Biochemist: Which surface of this Bacillota transglycosylase does the nanobody cover? Here are the starting sequences.

Target: MKNTYCDKCKKGFIVEVKSEQLEGNIERVYFTCPHCGEDYTSYYTNVLVQIKQRKVRELAEKFEKERNPLKAEKIFKQYQKAKKTVGEEMEKLRKRIQASTN

Nanobody: QVQLQESGGGLVQPGGSLRLSCAASGDLRPYAVRGWYRQAPGHQRELVAVKSLFDDPKYTESVKGRFTISRDNARKMVYLQMNSLKPEDTAVYYCNALEKDLFSRYGIYDDYWGQGTQVTVSS

Here is the predicted structure of the unmutated complex.
């Protein structure tokens, strides 16, 4: 079960992850605190971001199967770099959407 | 869906050794932090050992030098080698996996627990 803490009311809860479709084939992935109703956007994604998210998951699976420690560490570094890159792309998308709504 | 199953518990005399195993089934992610906890009667569950992928393992003070956590990532296995066992090590031992959400801006995690295996140290 997914768990988090509400930044506003400081209560822990079991997360129900939700999604909604926005203009431009953008998906908003979010959750709501059941105690205070505060809405939290986990991330925005689109087709291009989703391809990069899939790459991150593929690298994670690849280094899990690797038995050679030096090769596993190299794949893990590739995973960390890919994860950072998609994080930056999701942040750019989030800022673009927030600018268009203001 | 992830399920964890412990094995290797039993009855052992003081000074003896046991090796606990924890098997994961389902889609447990390789970046999950794996751990062992224990709960003695009348006590709260306490951390024993924890191991992420590439960091050194961490242990509660009372087991340092006696217990060793290890992982076999390809098989999704985690082990606890327990040496020099004492009566105070008697407890139900629980396997744990903590899986943090990869993409959320917020700390969202899945917390998985096994059903436990009994370890009894008595003469």
């Amino acid at each position: 079960m997914k768990n988090t803490y509400c930044d506003k009311c400081k209560k822990g809860f079991i997360v129900e992850v939700k999604s909604e479709q926005l203009e431009g084939n953008i998906e908003r992935v979010y959750f709501t605190c059941p105690h205070c109703g505060e809405d939290y956007t986990s991330y925005y994604t689109n087709v291009l971001v989703q391809i990069k998210q899939r790459k991150v998951r593929e690298l994670a699976e690849k280094f899990e199967k690797e038995r050679n420690p030096l090769k596993a560490e190299k794949i893990f570094k590739q995973y960390q770099k890919a994860k950072k890159t998609v994080g930056e792309e999701m942040e750019k998308l989030r800022k673009r959407i927030q600018a268009s709504t203001n | 869906q992830v399920q964890l199953q412990e094995s290797g518990g039993g009855l052992v005399q003081p000074g003896g050794s046991l090796r606990l195993s924890c098997a994961a089934s389902g889609d447990l992610r390789p970046y999950a932090v794996r751990g062992w906890y224990r709960q003695a009667p009348g006590h709260q569950r306490e951390l024993v050992a924890v191991k992420s992928l590439f960091d050194d393992p961490k242990y509660t003070e009372s087991v340092k030098g006696r217990f060793t956590i290890s992982r076999d990532n390809a098989r999704k296995m985690v082990y606890l080698q327990m040496n020099s066992l004492k009566p105070e090590d008697t407890a139900v031992y629980y396997c744990n996996a903590l899986e943090k959400d990869l993409f959320s801006r917020y700390g969202i995690y899945d917390d998985y627990w096994g059903q436990g295996t009994q370890v009894t140290v008595s003469s």

Structural biologist: CDR3 lies along the target's strands and reaches its helices, which CDR1 and CDR2 also touch. All structures and binding outcomes here are computed, not measured. Numbering is sequential along each chain, and substitutions are always in the nanobody.

Biochemist: Take Phe54His in CDR2, where the phenylalanine rests against target Phe76.

Structural biologist: It is predicted to destabilize the complex greatly, and no reliable pose emerges. Histidine is probably too polar for this aromatic partner.

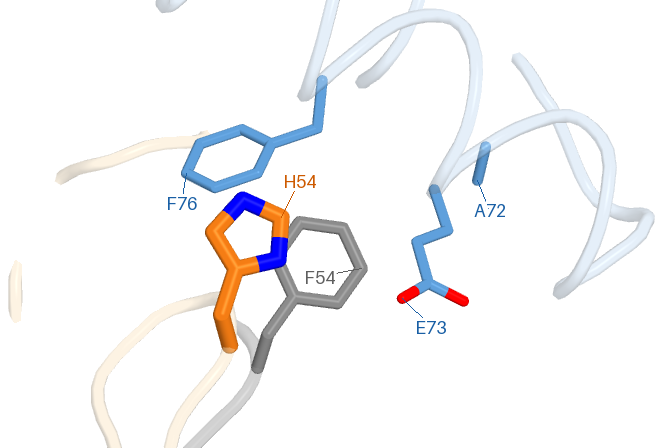
Phe54His overlaid on the earlier pose near target Glu73 and Phe76, with the old side chain gray, the new one orange and target residues blue. Each close-up shows one of several predicted models, with close polar atoms joined by dashes; a bond that most other predictions lack is treated as absent in the text.

Biochemist: And Arg105Ser in CDR3? The arginine pairs backbones with target Ser42 and lies against the like-charged Arg94.

Structural biologist: That mutant ranks lower, with uncertain placement. The long side chain may supply packing that outweighs the repulsion.

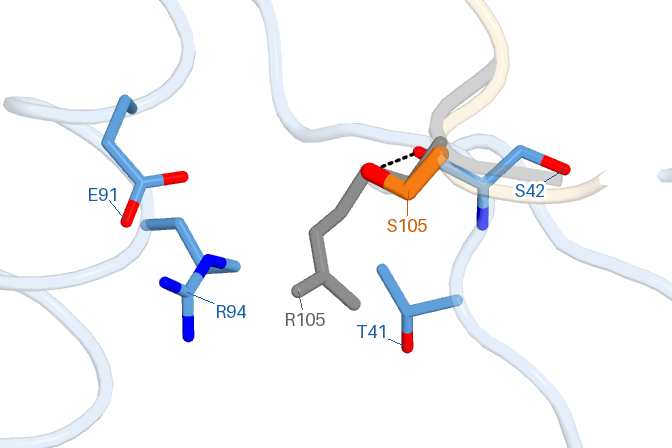
Arg105Ser near target Ser42, Glu91 and Arg94.

Biochemist: What about Arg29Gln/Phe103Pro/Ile108Pro? Arg29 forms a salt bridge with target Glu61, Phe103 sits among Tyr43, Gln53, Val56, Val86 and Met90, and Ile108 touches Lys2, Val15 and Phe31.

Structural biologist: By the model, it is far less likely to bind and has no dependable pose. Prolines could distort CDR3 while removing nonpolar bulk, but the effects are inseparable.

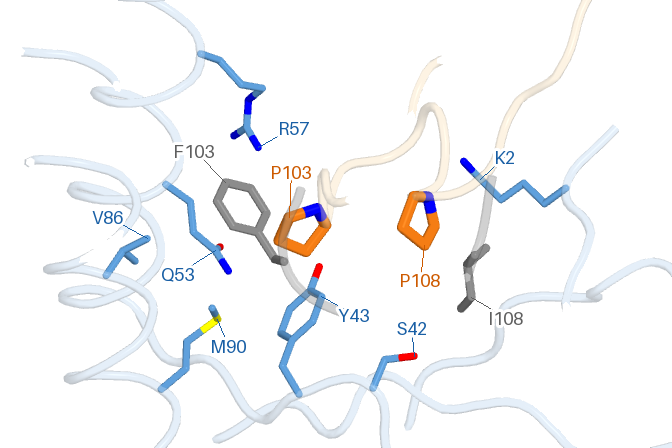
Phe103Pro and Ile108Pro overlaid on the earlier pose near target Lys2, Tyr43 and Met90.

Biochemist: What about Leu28Ile/Phe103Trp/Gly107Lys? Leu28 has no steady contact, Phe103 occupies that pocket, and Gly107 makes a backbone hydrogen bond to target Thr4.

Structural biologist: It ranks higher and becomes the parent sequence. Trp103 keeps the pocket contacts and adds target Lys83, Lys107 retains the bond, and Ile28 remains uninvolved. Nanobody Arg71 gains a salt bridge to target Glu64, while Arg29 trades target Glu61 for Arg57. The larger ring may fill the pocket better, though no substitution can be credited alone.

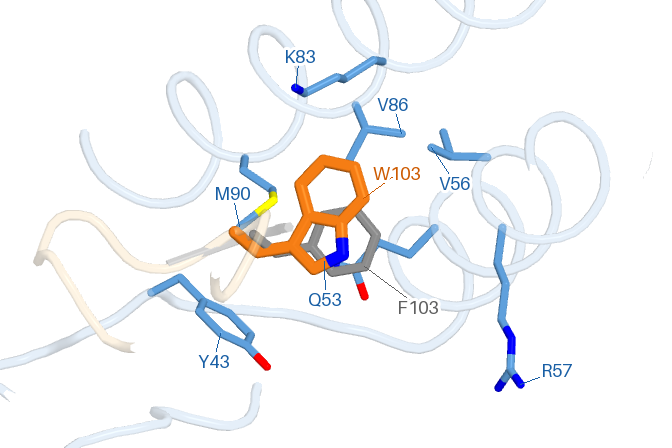
Phe103Trp among target Tyr43, Val56, Lys83, Val86 and Met90.

Biochemist: How does Tyr106Val fare? The tyrosine covers target Phe31, Tyr40, Thr41 and Ser42.

Structural biologist: It ranks about level, and the parent sequence stays. Valine keeps Phe31 and Tyr40, and nanobody Arg105 gains a salt bridge to target Glu91. A smaller nonpolar group apparently suffices, perhaps helped by that bridge.

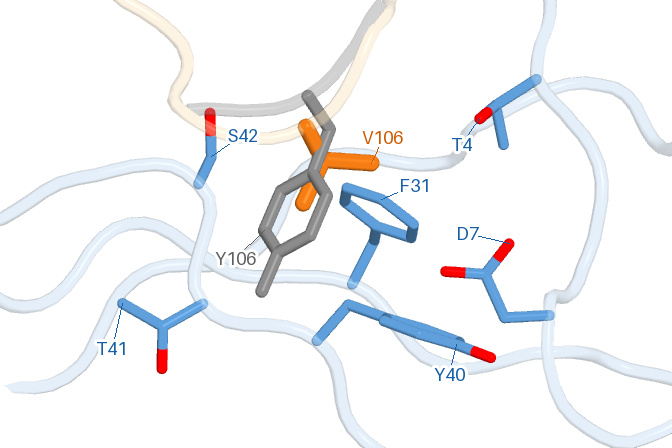
Tyr106Val beside target Phe31, Tyr40, Thr41 and Ser42.

Biochemist: Consider Leu53Phe/Leu102Asn/Ile108Val. Leu53 meets target Phe63 and Glu64, Leu102 grazes Val56, Tyr79 and Lys83, and Ile108 touches Lys2, Val15 and Phe31.

Structural biologist: Together they are expected to reduce affinity. Asn102 settles against target Lys83, but Phe53 loses Glu64 and Val108 loses Val15. Thinner packing may explain it, despite a new backbone bond from nanobody Asp111 to target Met1.

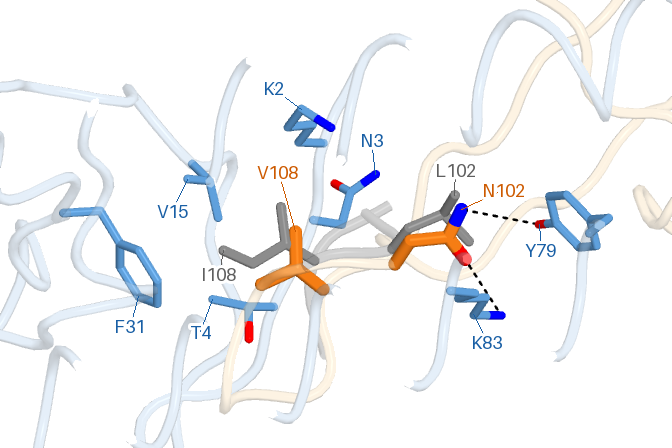
Ile108Val and Leu102Asn with target Lys2, Val15, Phe31 and Lys83.

Biochemist: And Ser104Asp, where the serine nestles against target Ser42 and hydrogen-bonds to it?

Structural biologist: The ranking drops sharply, and the model cannot place the nanobody reliably. A larger, charged group may not fit there.

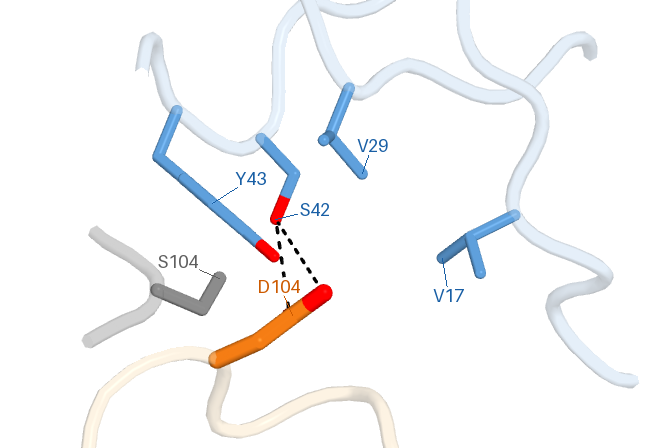
Ser104Asp near target Val17, Val29, Ser42 and Tyr43.

Biochemist: What of Asp27Glu/Leu102Asn/Arg105Phe? Asp27 forms a salt bridge with target Arg57, Leu102 makes its glancing contacts, and Arg105 meets Ser42 and Arg94.

Structural biologist: This mutant is predicted to destabilize the complex. Phe105 keeps the backbone bond and touches target Ser42, Tyr43 and Arg94, while Asn102 meets Lys83. Glu27 loses the bridge despite keeping the charge, which may contribute.

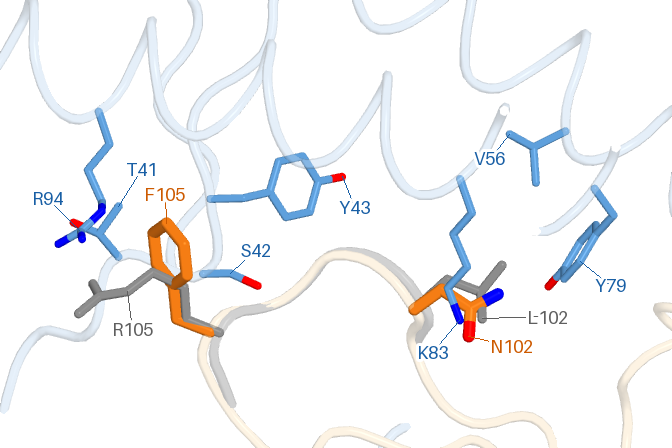
Arg105Phe and Leu102Asn near target Ser42, Tyr43, Lys83 and Arg94.

Biochemist: How about Pro30Lys/Phe54Met/Leu102Tyr? Pro30 lies against target Ala60, Glu61 and Glu64, Phe54 now meets Phe63, Phe76 and Tyr79, and Leu102 is only loosely engaged.

Structural biologist: It ranks far lower. Lys30 hydrogen-bonds to the backbone of target Phe63, Glu64 and Glu66, Met54 touches Glu73 and Phe76, and Tyr102 meets Lys83. The new bonds seem not to repay the lost aromatic contacts and the broken bridge from nanobody Arg71.

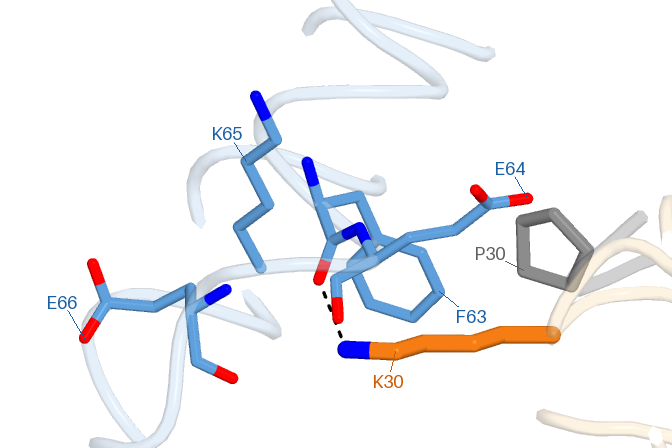
Pro30Lys near target Phe63, Glu64 and Glu66, with the old nanobody overlaid on the new pose.

Biochemist: And Trp103Val/Ser104Lys/Ile108Gln? These residues hold the pocket, target Ser42 and the patch around target Phe31, respectively.

Structural biologist: Binding becomes much less likely by the model, which finds no trustworthy pose. An underfilled pocket, crowding at 104 or polarity at 108 could each be responsible.

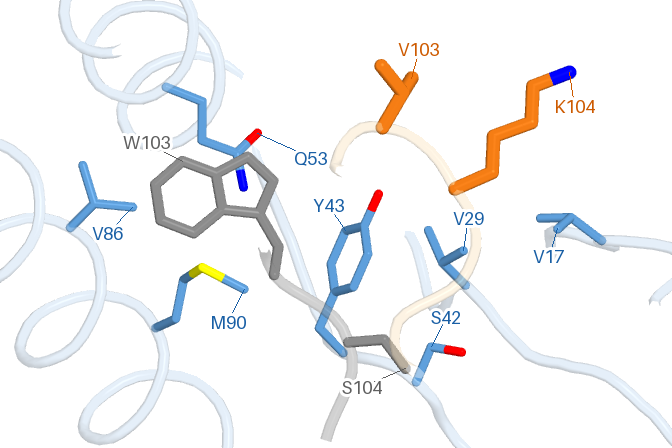
Trp103Val and Ser104Lys overlaid on the earlier pose near target Ser42, Tyr43, Val86 and Met90.

Biochemist: Take Tyr31Arg/Leu53Asn/Arg105Asn. Nanobody Tyr31 brushes target Ala60, Leu53 meets Phe63 and Glu64, and Arg105 meets Ser42 and Arg94.

Structural biologist: A large reduction in affinity is expected. Arg31 only skims target Tyr79, Asn53 keeps just Phe63, and Asn105 bonds to Ser42 but leaves Arg94. Nanobody Asp101 gains a salt bridge to target Lys2, while Arg71 loses its own. Weaker packing along the helices is a plausible cause.

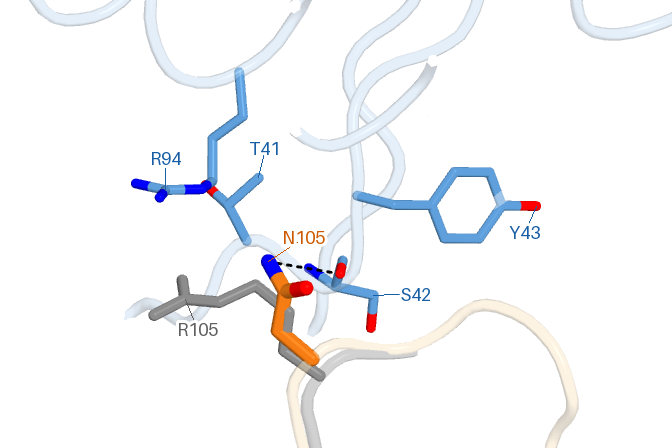
Arg105Asn near target Ser42, Tyr43 and Arg94.

Biochemist: What about Leu53Ile/Leu102Arg/Asp110Ala? Both leucines sit as before, and Asp110 bonds to the backbone of target Met1 and Lys2 and forms a salt bridge with Lys2.

Structural biologist: It falls far below the parent sequence, with its pose unresolved. Alanine cannot make that bridge, and Arg102 might repel target Lys83, but neither effect is isolated.

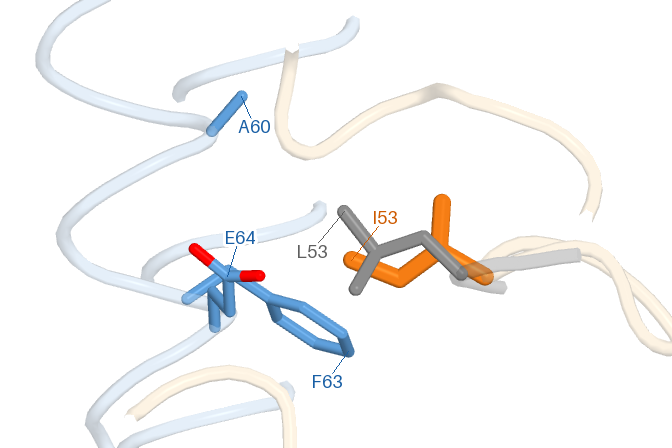
Leu53Ile overlaid on the earlier pose near target Ala60, Phe63 and Glu64.

Biochemist: And Arg29Pro in CDR1? That arginine now lies against target Arg57.

Structural biologist: It is predicted to stabilize the complex and becomes the parent sequence. Proline makes only light contact with Arg57. Removing the repulsion probably helps, and the ring may also stiffen the loop.

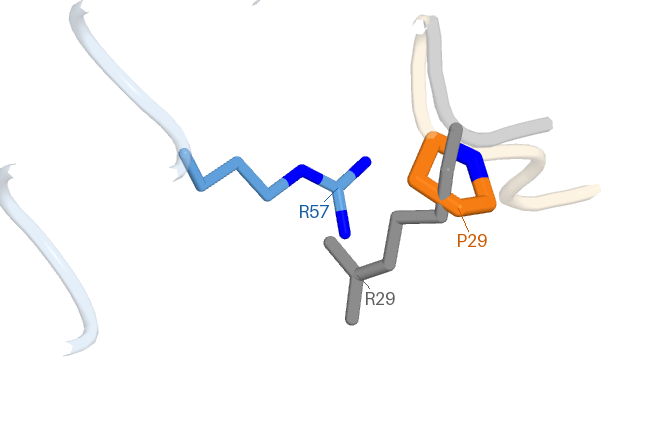
Arg29Pro beside target Arg57.

Biochemist: What happens with Asp27Leu, at the salt bridge to target Arg57?

Structural biologist: The mutant ranks much lower. Leucine finds no lasting contact, suggesting that the charge pair anchors CDR1. Since glutamate also loses the bridge in its triple mutant, length may matter too.

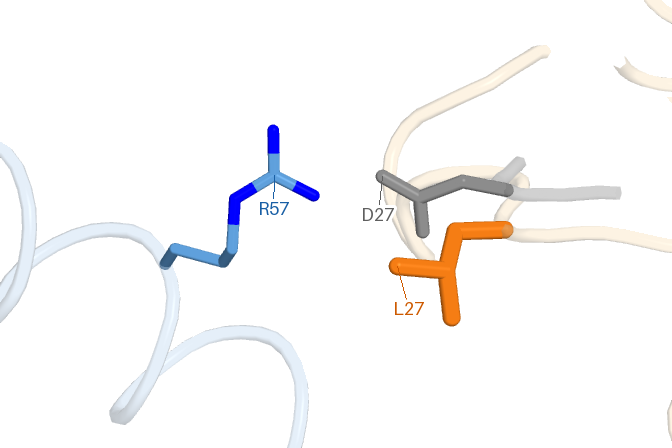
Asp27Leu beside target Arg57.

Biochemist: And Leu53Asn alone? The leucine now touches target Ala60, Phe63 and Glu64.

Structural biologist: It is expected to reduce affinity greatly. Asparagine retains only Phe63, and nanobody Arg71 loses its bridge to target Glu64. A polar amide seems ill suited to this patch, which could explain much of the earlier Tyr31Arg/Leu53Asn/Arg105Asn result.

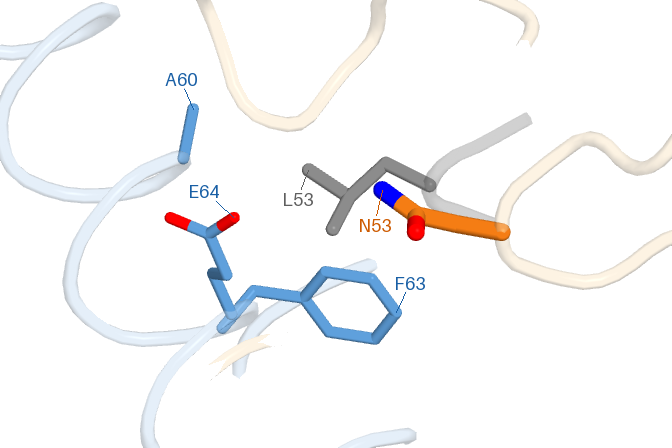
Leu53Asn near target Ala60, Phe63 and Glu64.

Biochemist: How does Phe54Met do by itself, given the ring's contacts with target Phe63, Phe76 and Tyr79?

Structural biologist: By the model, it is less likely to bind. Methionine keeps both phenylalanines but loses Tyr79, and nanobody Leu53 slips off target Ala60. A flexible nonpolar chain seems only a partial replacement for the ring.

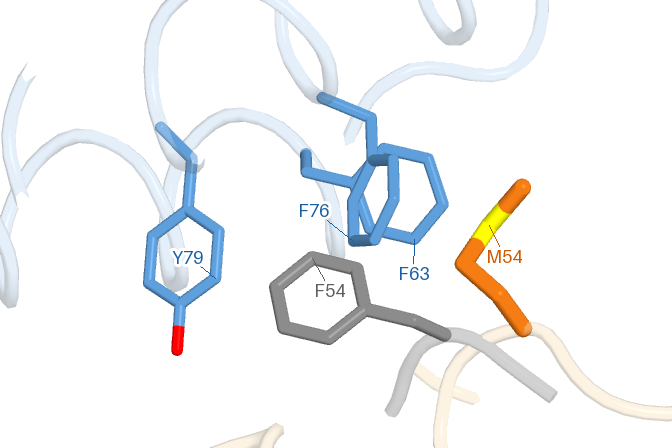
Phe54Met among target Phe63, Phe76 and Tyr79.

Biochemist: And Ser104Asn, at the hydrogen bond to target Ser42?

Structural biologist: Strong destabilization is predicted. Asparagine touches Ser42 without the bond. Nanobody Trp103 also loses target Tyr43, and Lys107 and Asp110 lose their hydrogen bonds to target Thr4 and Met1. Even a neutral replacement seems to unsettle CDR3, pointing to size as the limit.

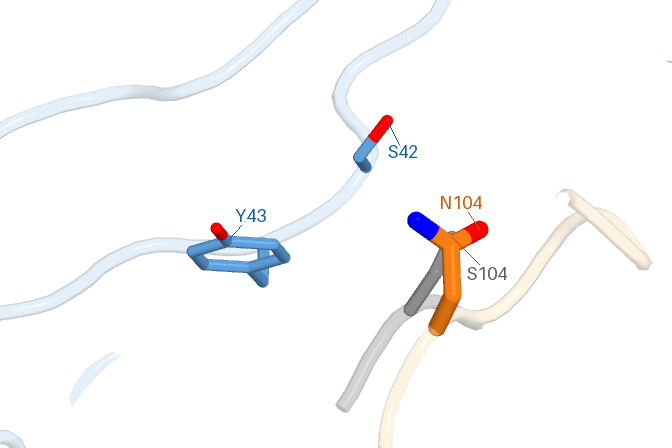
Ser104Asn beside target Ser42 and Tyr43.

Biochemist: Which design comes out best overall?

Structural biologist: The one carrying Leu28Ile/Arg29Pro/Phe103Trp/Gly107Lys. It ranks far above the start, though its predicted interface is only moderately confident.

Final sequence: QVQLQESGGGLVQPGGSLRLSCAASGDIPPYAVRGWYRQAPGHQRELVAVKSLFDDPKYTESVKGRFTISRDNARKMVYLQMNSLKPEDTAVYYCNALEKDLWSRYKIYDDYWGQGTQVTVSS

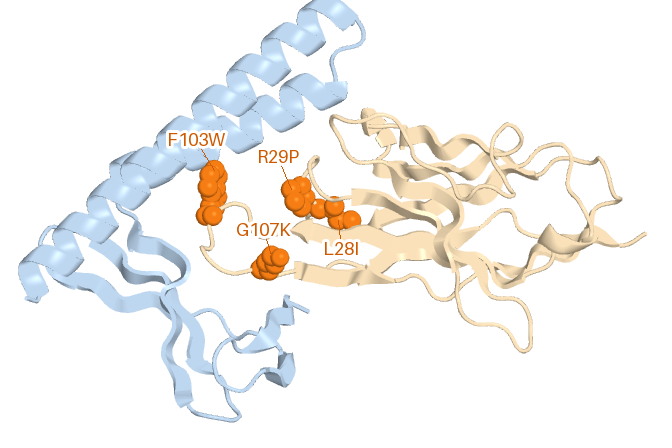
The whole final complex, with the target pale blue, the nanobody pale orange and side chains that differ from the start as orange spheres.

Biochemist: So what does this target want from a binder?

Structural biologist: Against the helices, the predictions favor Asp27 opposite target Arg57, proline rather than arginine at 29, nonpolar Leu53 against target Phe63, and aromatic Phe54 among target Phe63, Phe76 and Tyr79. A large ring at 103 appears to suit the pocket, although tryptophan's advantage is never isolated.

Along the strands, they favor a small Ser104 bonded to target Ser42 and backbone hydrogen bonds from nanobody positions 105, 107 and 109. Arginine does better than serine at 105, while 106 accepts tyrosine or valine. Nonpolar Ile108 and acidic Asp110 look worth keeping, though they change only in combinations. The predictions argue against polar residues at 53 or 54, larger ones at 104, losing the acid at 27 and, more tentatively, prolines in this stretch of CDR3.